Nanobody substitutions against a Stage 0 sporulation protein A homolog

The target is the Stage 0 sporulation protein A homolog from Lacrimispora amygdalina.

Target sequence: MIKIAVCDDDDKMILELKNKISGYMNETSYKAGIYAFSCAEDLLKSDILFDIVFLDIQMGGMTGMEAAKRIRQSGSECFLIFVTVLKEYVYDAFSVEASDYLLKPINSLSKPAAAKAKHRNF

Starting nanobody, numbered sequentially: EVQLVESGGGLVQPGGSLRLSCAASDYLSNFNIMGWYRQAPGKGREFVAAIFRLGSLVYADSVKGRFTISRDNSKNTVYLQMNSLRAEDTAVYYCAASRRGSGGPPYWGQGTQVTVSS

Backbone model:
């Protein structure tokens, strides 16, 4: 079972991402749990060990970049995928070892992310 | 440690093309991000393009439509195809990479000079 987090303070974006992820997973044999968070603090409080995290950078309260740093500081090697309108954080994505960087609006979701999380590159 | 070696820079006339190469000392699958930055005299280092492990490409607005980033996993090399070059593209171009699991700042190459002059 692939555990997927979606974290964005825009409810419309959360719904769009959940629908795109669900659509992709229905085309595969992989089972997935999709967990939505409207803020970074709630994502970080979760006890779930996520395989994939979709994370907006610009959020009220803790930013997605701050959350990403904490995720890596905890030792997580999840696939970290930024979903954002902002290009200026690509340099920072290097330091948090982001796996992908999707600029809004999302035209298509990266299908290889789910497949690669299932196979877990060591 | 990881080494990144850039090549392909040179002198070219406006409107011309160059292809930069960045050869990595490790498999490309071990990097989450590889990309290109540039620095013109008297300016800070500026983002040009990046390719993410999962396939997304991101370009600075100033180069979008003219530059193409790509990779060849069999050669452990990332490329920057630069078309329709302009004088303002003159800079030292640096390759950068984020290695999976390193937890530190990106690795940088030594840079290669690109000069666009008539």
């Amino acid at each position: 079972m692939i555990k997927i987090a979606v974290c964005d303070d825009d409810d419309k974006m959360i719904l769009e991402l959940k629908n795109k992820i669900s659509g992709y997973m229905n085309e595969t044999s992989y089972k997935a749990g999709i967990y939505a968070f409207s803020c970074a603090e709630d994502l970080l409080k979760s006890d779930i060990l996520f395989d994939i995290v979709f994370l907006d950078i610009q959020m009220g309260g803790m930013t997605g970049m701050e959350a990403a740093k904490r995720i890596r500081q905890s030792g997580s090697e999840c696939f970290l995928i930024f979903v954002t309108v902002l290009k200026e954080y690509v340099y920072d994505a290097f330091s948090v070892e982001a796996s992908d960087y999707l600029l809004k609006p999302i035209n298509s979701l990266s299908k290889p992310a789910a497949a690669k999380a299932k196979h877990r590159n060591f | 440690e990881v080494q990144l070696v850039e090549s392909g820079g040179g002198l070219v006339q406006p409107g011309g093309s160059l292809r930069l190469s960045c050869a990595a000392s490790d498999y490309l699958s071990n990097f989450n991000i590889m990309g290109w930055y540039r620095q013109a005299p008297g300016k800070g280092r500026e983002f040009v393009a990046a390719i993410f492990r999962l396939g997304s490409l991101v370009y600075a607005d100033s180069v979008k439509g003219r530059f193409t980033i790509s990779r060849d996993n069999s050669k452990n090399t990332v490329y920057l195809q630069m078309n329709s070059l302009r004088a303002e593209d003159t800079a030292v171009y640096y390759c950068a990479a984020s290695r999976r699991g390193s937890g530190g700042p990106p690795y940088w190459g030594q840079g290669t000079q690109v000069t666009v002059s008539s």

All structures and outcomes here are computational predictions, and none has been tested experimentally.

Step 1 makes p.Gly55Lys in the nanobody's CDR2, where the glycine has no lasting contact with the target. The modelled interface is essentially unchanged. The lysine finds no steady partner either, so the starting design remains the parent.

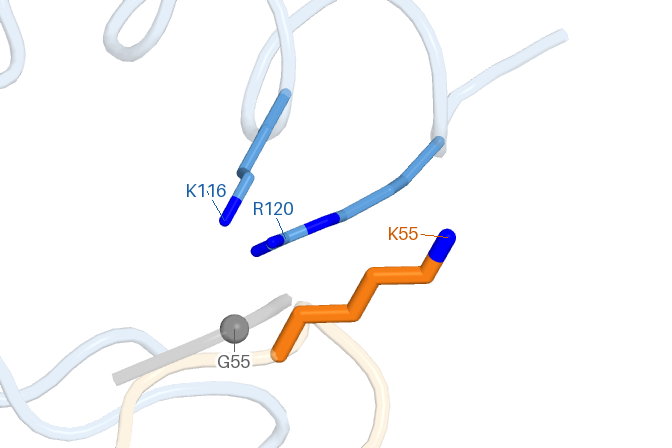
The p.Gly55Lys site with target Lys116 and Arg120, showing the old residue in gray, the new one in orange and target residues in blue. Here and below, any dashes link polar atoms that lie close in one sampled model; the text counts only contacts that most of the models share.

Step 2 pairs p.Ile33His in CDR1 with p.Ser56Met in CDR2. Ile33 rests against target Ala93 and Phe94, while Ser56 hydrogen bonds to target Asp100 through both backbone and side chain. The modelled interface deteriorates, and the pair is dropped. No reliable pose emerges. A polar ring on a hydrophobic patch could be responsible, as could the loss of the serine hydroxyl.

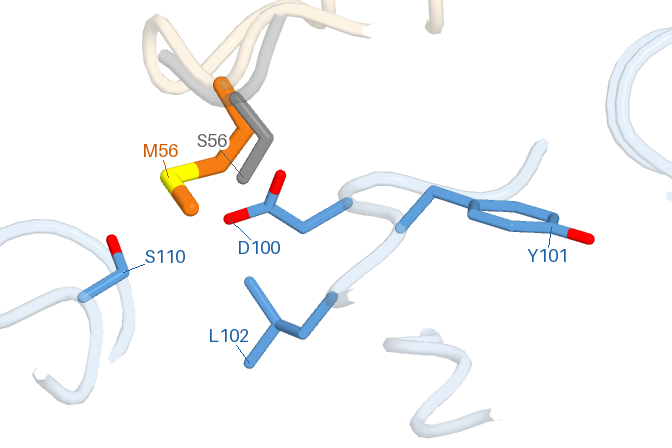
The p.Ser56Met substitution, overlaid on the parent's pose, with target Asp100, Tyr101 and Leu102.

Step 3 tries p.Leu54Val. This CDR2 leucine lies against target Phe79, Ile81, Ser99, Asp100, Ala113 and Lys116, and its backbone hydrogen bonds to target Ser99 and Ser110. With valine the modelled interface deteriorates, so the parent stays. The pose is uncertain, but branching so close to the main chain may disturb the backbone pairing with target Ser99.

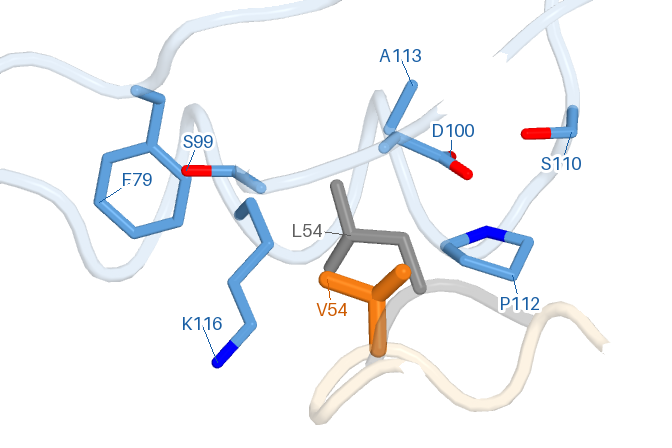
The p.Leu54Val site with target Phe79, Ser99, Asp100, Ala113 and Lys116.

Step 4 combines p.Asn32Ile, p.Leu54Gly and p.Ser102Lys. Asn32 in CDR1 touches target Glu97 and hydrogen bonds to its backbone, Leu54 has the contacts just described, and Ser102 in CDR3 bonds to target Glu97 through its own backbone. The modelled interface improves, making this the new parent. Ile32 spreads across target Glu97, Ala98 and Ser99, and Lys102 preserves the backbone bond. Gly54 gives up the leucine's packing but still pairs with target Ser99, suggesting that the main chain matters more than bulk here. No single substitution can be given the credit.

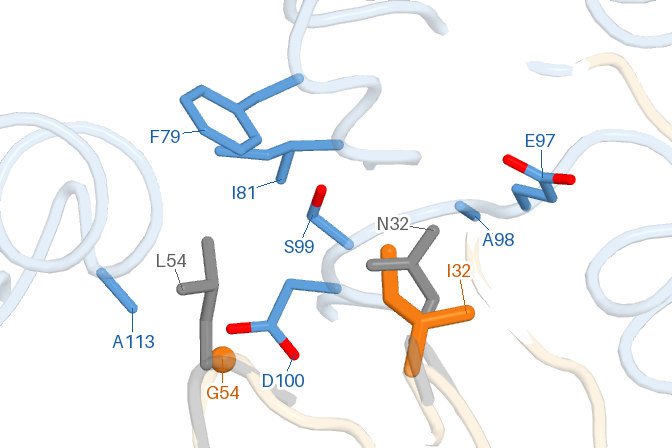
The p.Leu54Gly and p.Asn32Ile sites with target Phe79, Ile81, Glu97, Ala98 and Ser99.

Step 5 introduces p.Tyr59Ser and p.Ser98Pro. The backbone of Tyr59 in CDR2 bonds to target Lys87, and Ser98 in CDR3 sits against target Phe94 and bonds to its backbone. The modelled interface deteriorates sharply, and neither is kept. There is no dependable pose to inspect. Proline removes a hydroxyl and constrains the base of the loop, though losing the tyrosine ring may also matter.

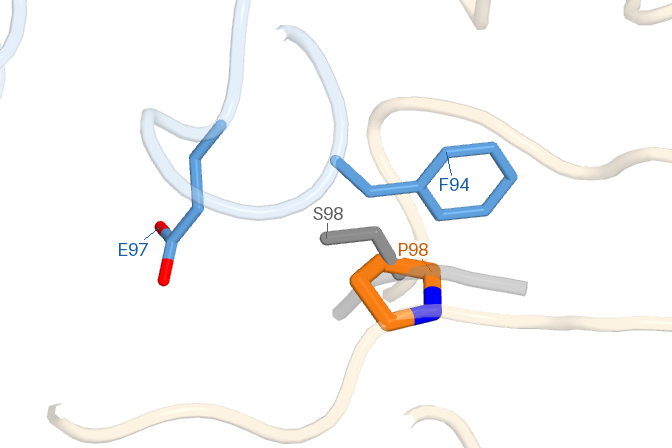
The p.Ser98Pro site with target Phe94 and Glu97.

In step 6 the substitutions are p.Gly35Lys and p.Ser56Ala. Gly35 in CDR1 only grazes target Phe94, while Ser56 in this parent bonds to target Asp100 and the backbone of target Tyr101. A large deterioration of the modelled interface rules the pair out. The model cannot place the nanobody with confidence. Lysine may crowd the target's phenylalanine, and alanine has no side-chain group to hydrogen bond with.

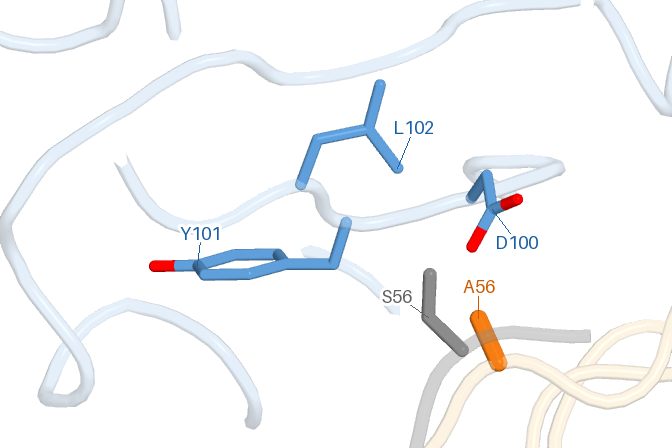
The p.Ser56Ala substitution, overlaid on the parent's pose, with target Asp100, Tyr101 and Leu102.

Step 7 changes neighbouring CDR3 residues with p.Gly103Asp and p.Gly104Tyr. Their backbones bond to target Glu97 and Ser95, respectively. The modelled interface deteriorates severely, and the parent is retained. No convincing pose is found. The glycines probably let the loop bend close to the target, and aspartate would also bring a negative charge near target Glu97.

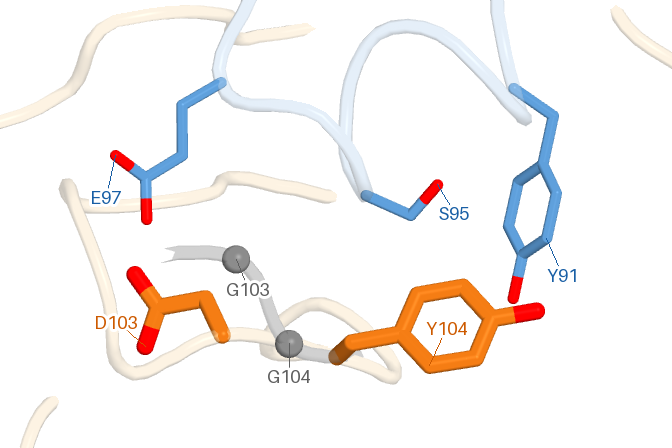
The p.Gly104Tyr and p.Gly103Asp sites with target Tyr91, Ser95 and Glu97.

Step 8 is p.Val58Ile, at a CDR2 residue that contacts target Val90 and Tyr101. The modelled interface improves greatly, and the variant becomes the parent. Isoleucine keeps those contacts and reaches target Leu103, so its extra carbon probably fills this hydrophobic patch better. Elsewhere, nanobody Ile33 and Phe52 gain contact with target Ala98, and nanobody Ala50 with target Phe94. Nanobody Tyr37 loses a hydrogen bond to target Tyr91, nanobody Pro106 loses contact with the same residue, and nanobody Tyr59 loses its bond to target Lys87. The whole interface seems to settle a little differently.

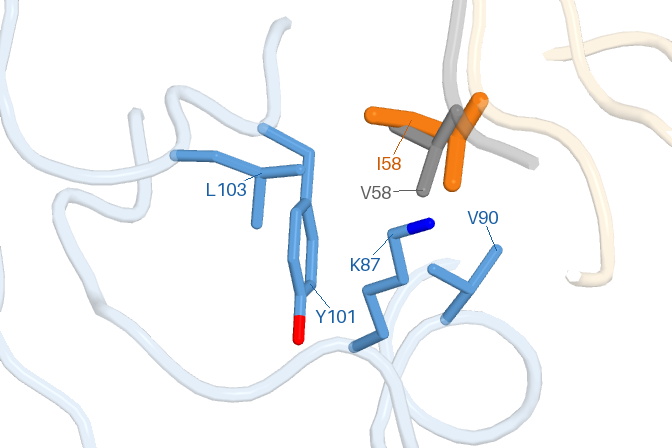
The p.Val58Ile site with target Lys87, Val90, Tyr101 and Leu103.

Step 9 tests p.Arg99Asn with p.Gly104Leu in CDR3. Arg99 just brushes target Glu97, and Gly104 pairs backbone to backbone with target Ser95. Here the modelled interface deteriorates markedly, and both are discarded. The pose is unresolved. As in step 7, a bulky residue replaces Gly104, which hints at a lack of room, although neither step isolates it.

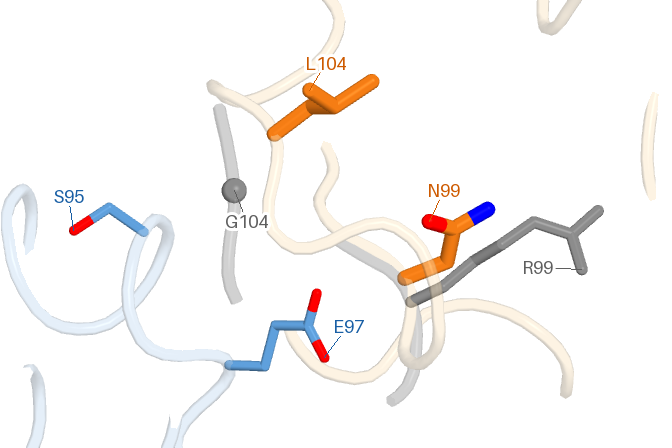
The p.Gly104Leu and p.Arg99Asn sites with target Ser95 and Glu97.

Step 10 makes p.Arg100His and p.Gly101Asp, also in CDR3. Arg100 bonds to the backbone of target Glu77 and leans on target Phe79, while the Gly101 backbone bonds to target Glu97. The result is a steep deterioration of the modelled interface, so the parent stands. No pose can be trusted. Histidine may lack the arginine's reach, and aspartate is likely a poor neighbour for the target's glutamates.

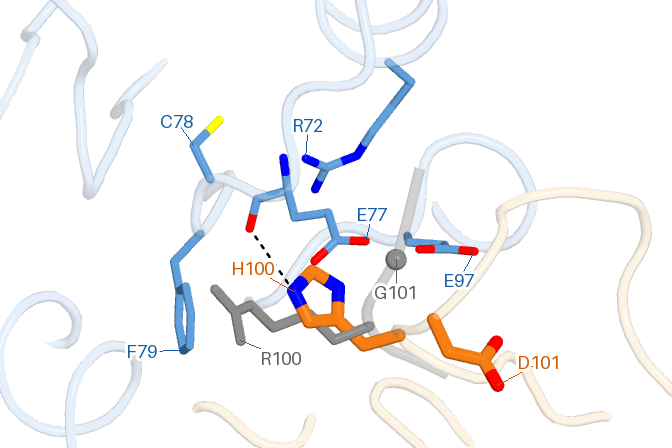
The p.Arg100His and p.Gly101Asp sites with target Glu77, Phe79 and Glu97.

Step 11 combines p.Arg53Ser with the reversions p.Ile58Val and p.Lys102Ser. Arg53 in CDR2 lies against target Lys116 and Phe122, and its backbone bonds to that lysine despite their like charges. Ile58 covers target Val90, Tyr101 and Leu103. Lys102 now touches target Gly75 and Glu77 as well as bonding to target Glu97. The modelled interface deteriorates, and the set is not kept. Ser53 bonds to the backbone of target Ser99 instead, Val58 falls short of target Leu103, and Ser102 keeps only the backbone bond. Several shifts from step 8 reverse too, consistent with Ile58 having caused them.

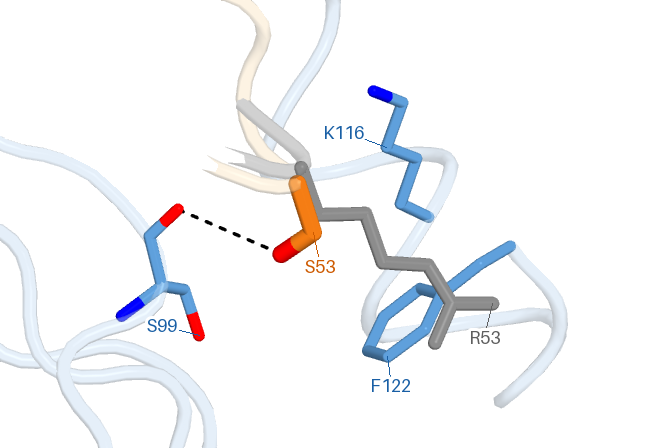
The p.Arg53Ser site with target Ser99, Lys116 and Phe122.

Step 12 makes p.Ile33Phe alone, where the isoleucine fits against target Ala93, Phe94 and Ala98. The modelled interface deteriorates badly, so isoleucine stays. The variant has no well-defined pose. Since phenylalanine is also hydrophobic, shape is the likely problem, and a ring that does not fit could also account for the histidine variant in step 2.

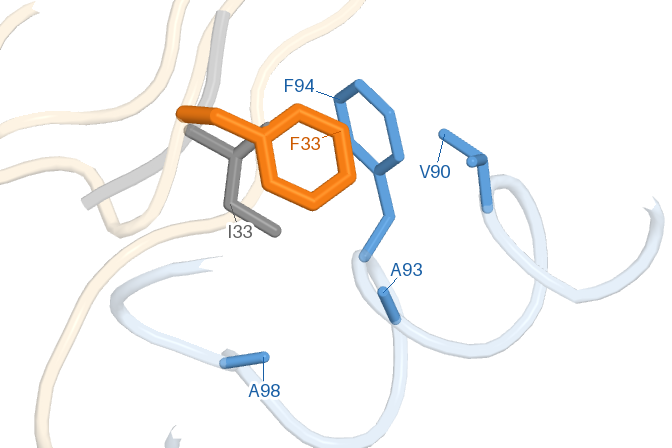
The p.Ile33Phe substitution, overlaid on the parent's pose, with target Val90, Ala93, Phe94 and Ala98.

Step 13 is p.Tyr59Phe, at a residue that only skims target Lys87 in this parent. The modelled interface holds about level, and the parent is kept. Phenylalanine makes the same marginal contact, so the tyrosine hydroxyl appears to contribute little.

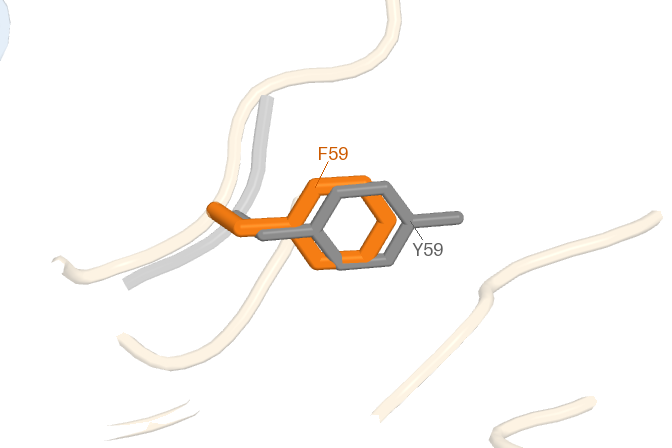
The p.Tyr59Phe site, with no target residue near enough to be drawn.

Step 14 brings together p.Gly35Pro, p.Ser56Gly and p.Gly101Pro. Gly35 sits just within reach of target Phe94, Ser56 bonds to target Asp100 and Tyr101, and the Gly101 backbone bonds to target Glu97. The modelled interface deteriorates heavily, and none is carried forward. No credible pose results. Proline has no backbone NH to donate and restricts the chain's shape, while glycine removes the serine hydroxyl, so any of the three could contribute.

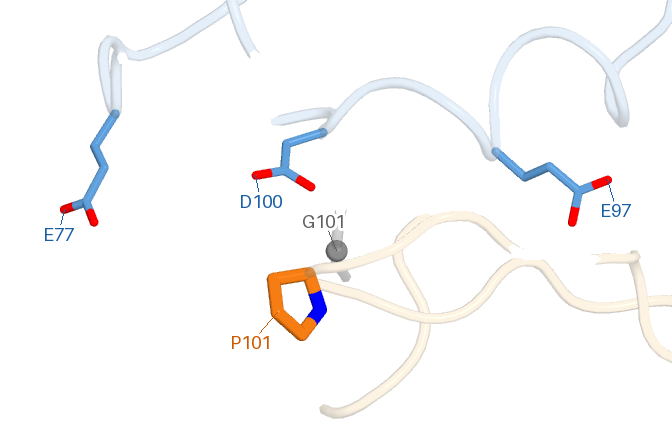
The p.Gly101Pro site with target Glu77, Glu97 and Asp100.

Step 15 tries p.Ile32Asn, p.Arg53Ser and p.Lys102Ser. Ile32 spans target Glu97 to Ser99, Arg53 meets target Lys116 and Phe122, and Lys102 contacts target Gly75, Glu77 and Glu97. Again the modelled interface deteriorates, leaving the parent in place. Asn32 recovers its bond to the backbone of target Glu97 but loses target Ser99. Ser53 bonds to target Ser99 and Lys116, Ser102 retains just its backbone bond, and nanobody Gly104 no longer pairs with target Ser95. The new hydrogen bonds apparently do not make up for the lost contacts.

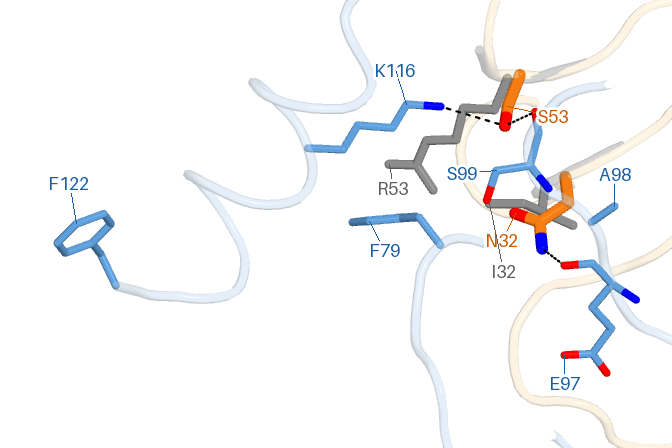
The p.Ile32Asn and p.Arg53Ser sites with target Glu97, Ala98, Ser99, Lys116 and Phe122.

Step 16 consists of p.Gly54Leu, p.Ser98Ala and p.Lys102Ser. Gly54 pairs with the backbone of target Ser99, Ser98 touches and bonds to target Phe94, and Lys102 has the same contacts as before. This set makes the modelled interface deteriorate and is left behind. Leu54 regains its broad packing, but Ala98 loses the hydrogen bond and Ser102 no longer reaches target Gly75 and Glu77. Nanobody Ile32, Ile33 and Ala50 also shed contacts. Steps 11, 15 and 16 all remove Lys102, which suggests that it helps beside the acidic target Glu77, though it is never changed alone.

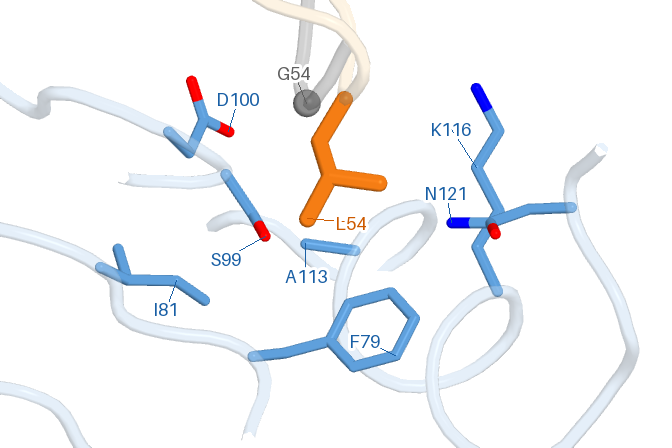
The p.Gly54Leu site with target Phe79, Ile81, Ser99, Ala113 and Lys116.

Step 17 pairs p.Phe31Ile in CDR1 with p.Arg99Lys in CDR3. Phe31 has no persistent target contact, and Arg99 only brushes target Glu97. The modelled interface improves, and this variant takes over as parent. Ile31 still has no steady partner, and Lys99 remains marginal. Nanobody Tyr59 regains its backbone bond to target Lys87, while nanobody Ile33 loses target Ala93. These contacts do not explain the gain.

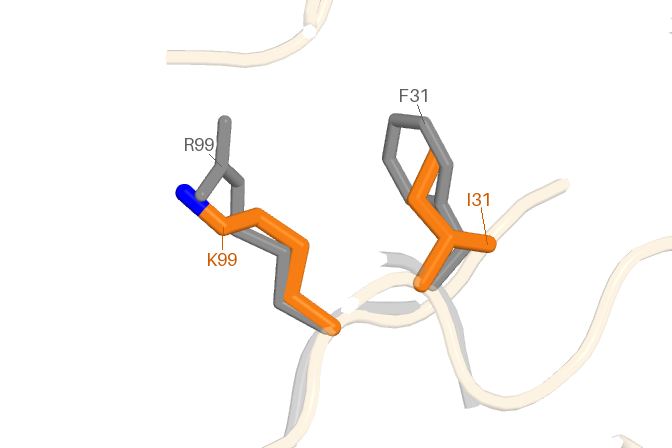
The p.Arg99Lys and p.Phe31Ile sites, with no target residue near enough to be drawn.

The step 17 design is the best overall, with a confidently modelled interface that is greatly improved over the start. It carries p.Phe31Ile, p.Asn32Ile, p.Leu54Gly, p.Val58Ile, p.Arg99Lys and p.Ser102Lys.

Final nanobody: EVQLVESGGGLVQPGGSLRLSCAASDYLSNIIIMGWYRQAPGKGREFVAAIFRGGSLIYADSVKGRFTISRDNSKNTVYLQMNSLRAEDTAVYYCAASKRGKGGPPYWGQGTQVTVSS

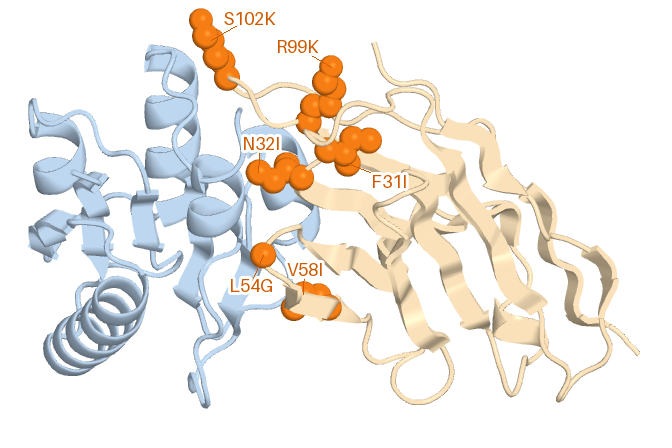
The final complex, with the target in pale blue, the nanobody in pale orange and side chains that differ from the start as orange spheres.

For this target, the predictions favor closely fitted hydrophobic side chains on the surface formed by target Val90, Tyr91, Phe94, Ala98, Tyr101 and Leu103. The clearest evidence is on the nanobody's isoleucines, with Ile58 preferred to valine and Ile33 to phenylalanine. Nanobody Tyr37, Phe47, Phe52 and Trp108 supply aromatic contacts around them, though these are never varied.

The predictions also favor small residues that bring the nanobody close enough to hydrogen bond along the target's main chain. That means Gly54 against target Ser99, Ser56 against target Asp100 and Tyr101, Ser98 against target Phe94, and Gly101, Gly103 and Gly104 along target Ser95 and Glu97. Long, positive side chains at nanobody positions 100 and 102 appear to suit the region around target Glu77. These preferences are less certain, because they rest on combined substitutions.

On the same predicted evidence, avoid rings at nanobody position 33, valine at 54, loss of the hydroxyl at 56 or 98, and bulky, acidic or proline replacements for the glycines at 35, 101, 103 and 104.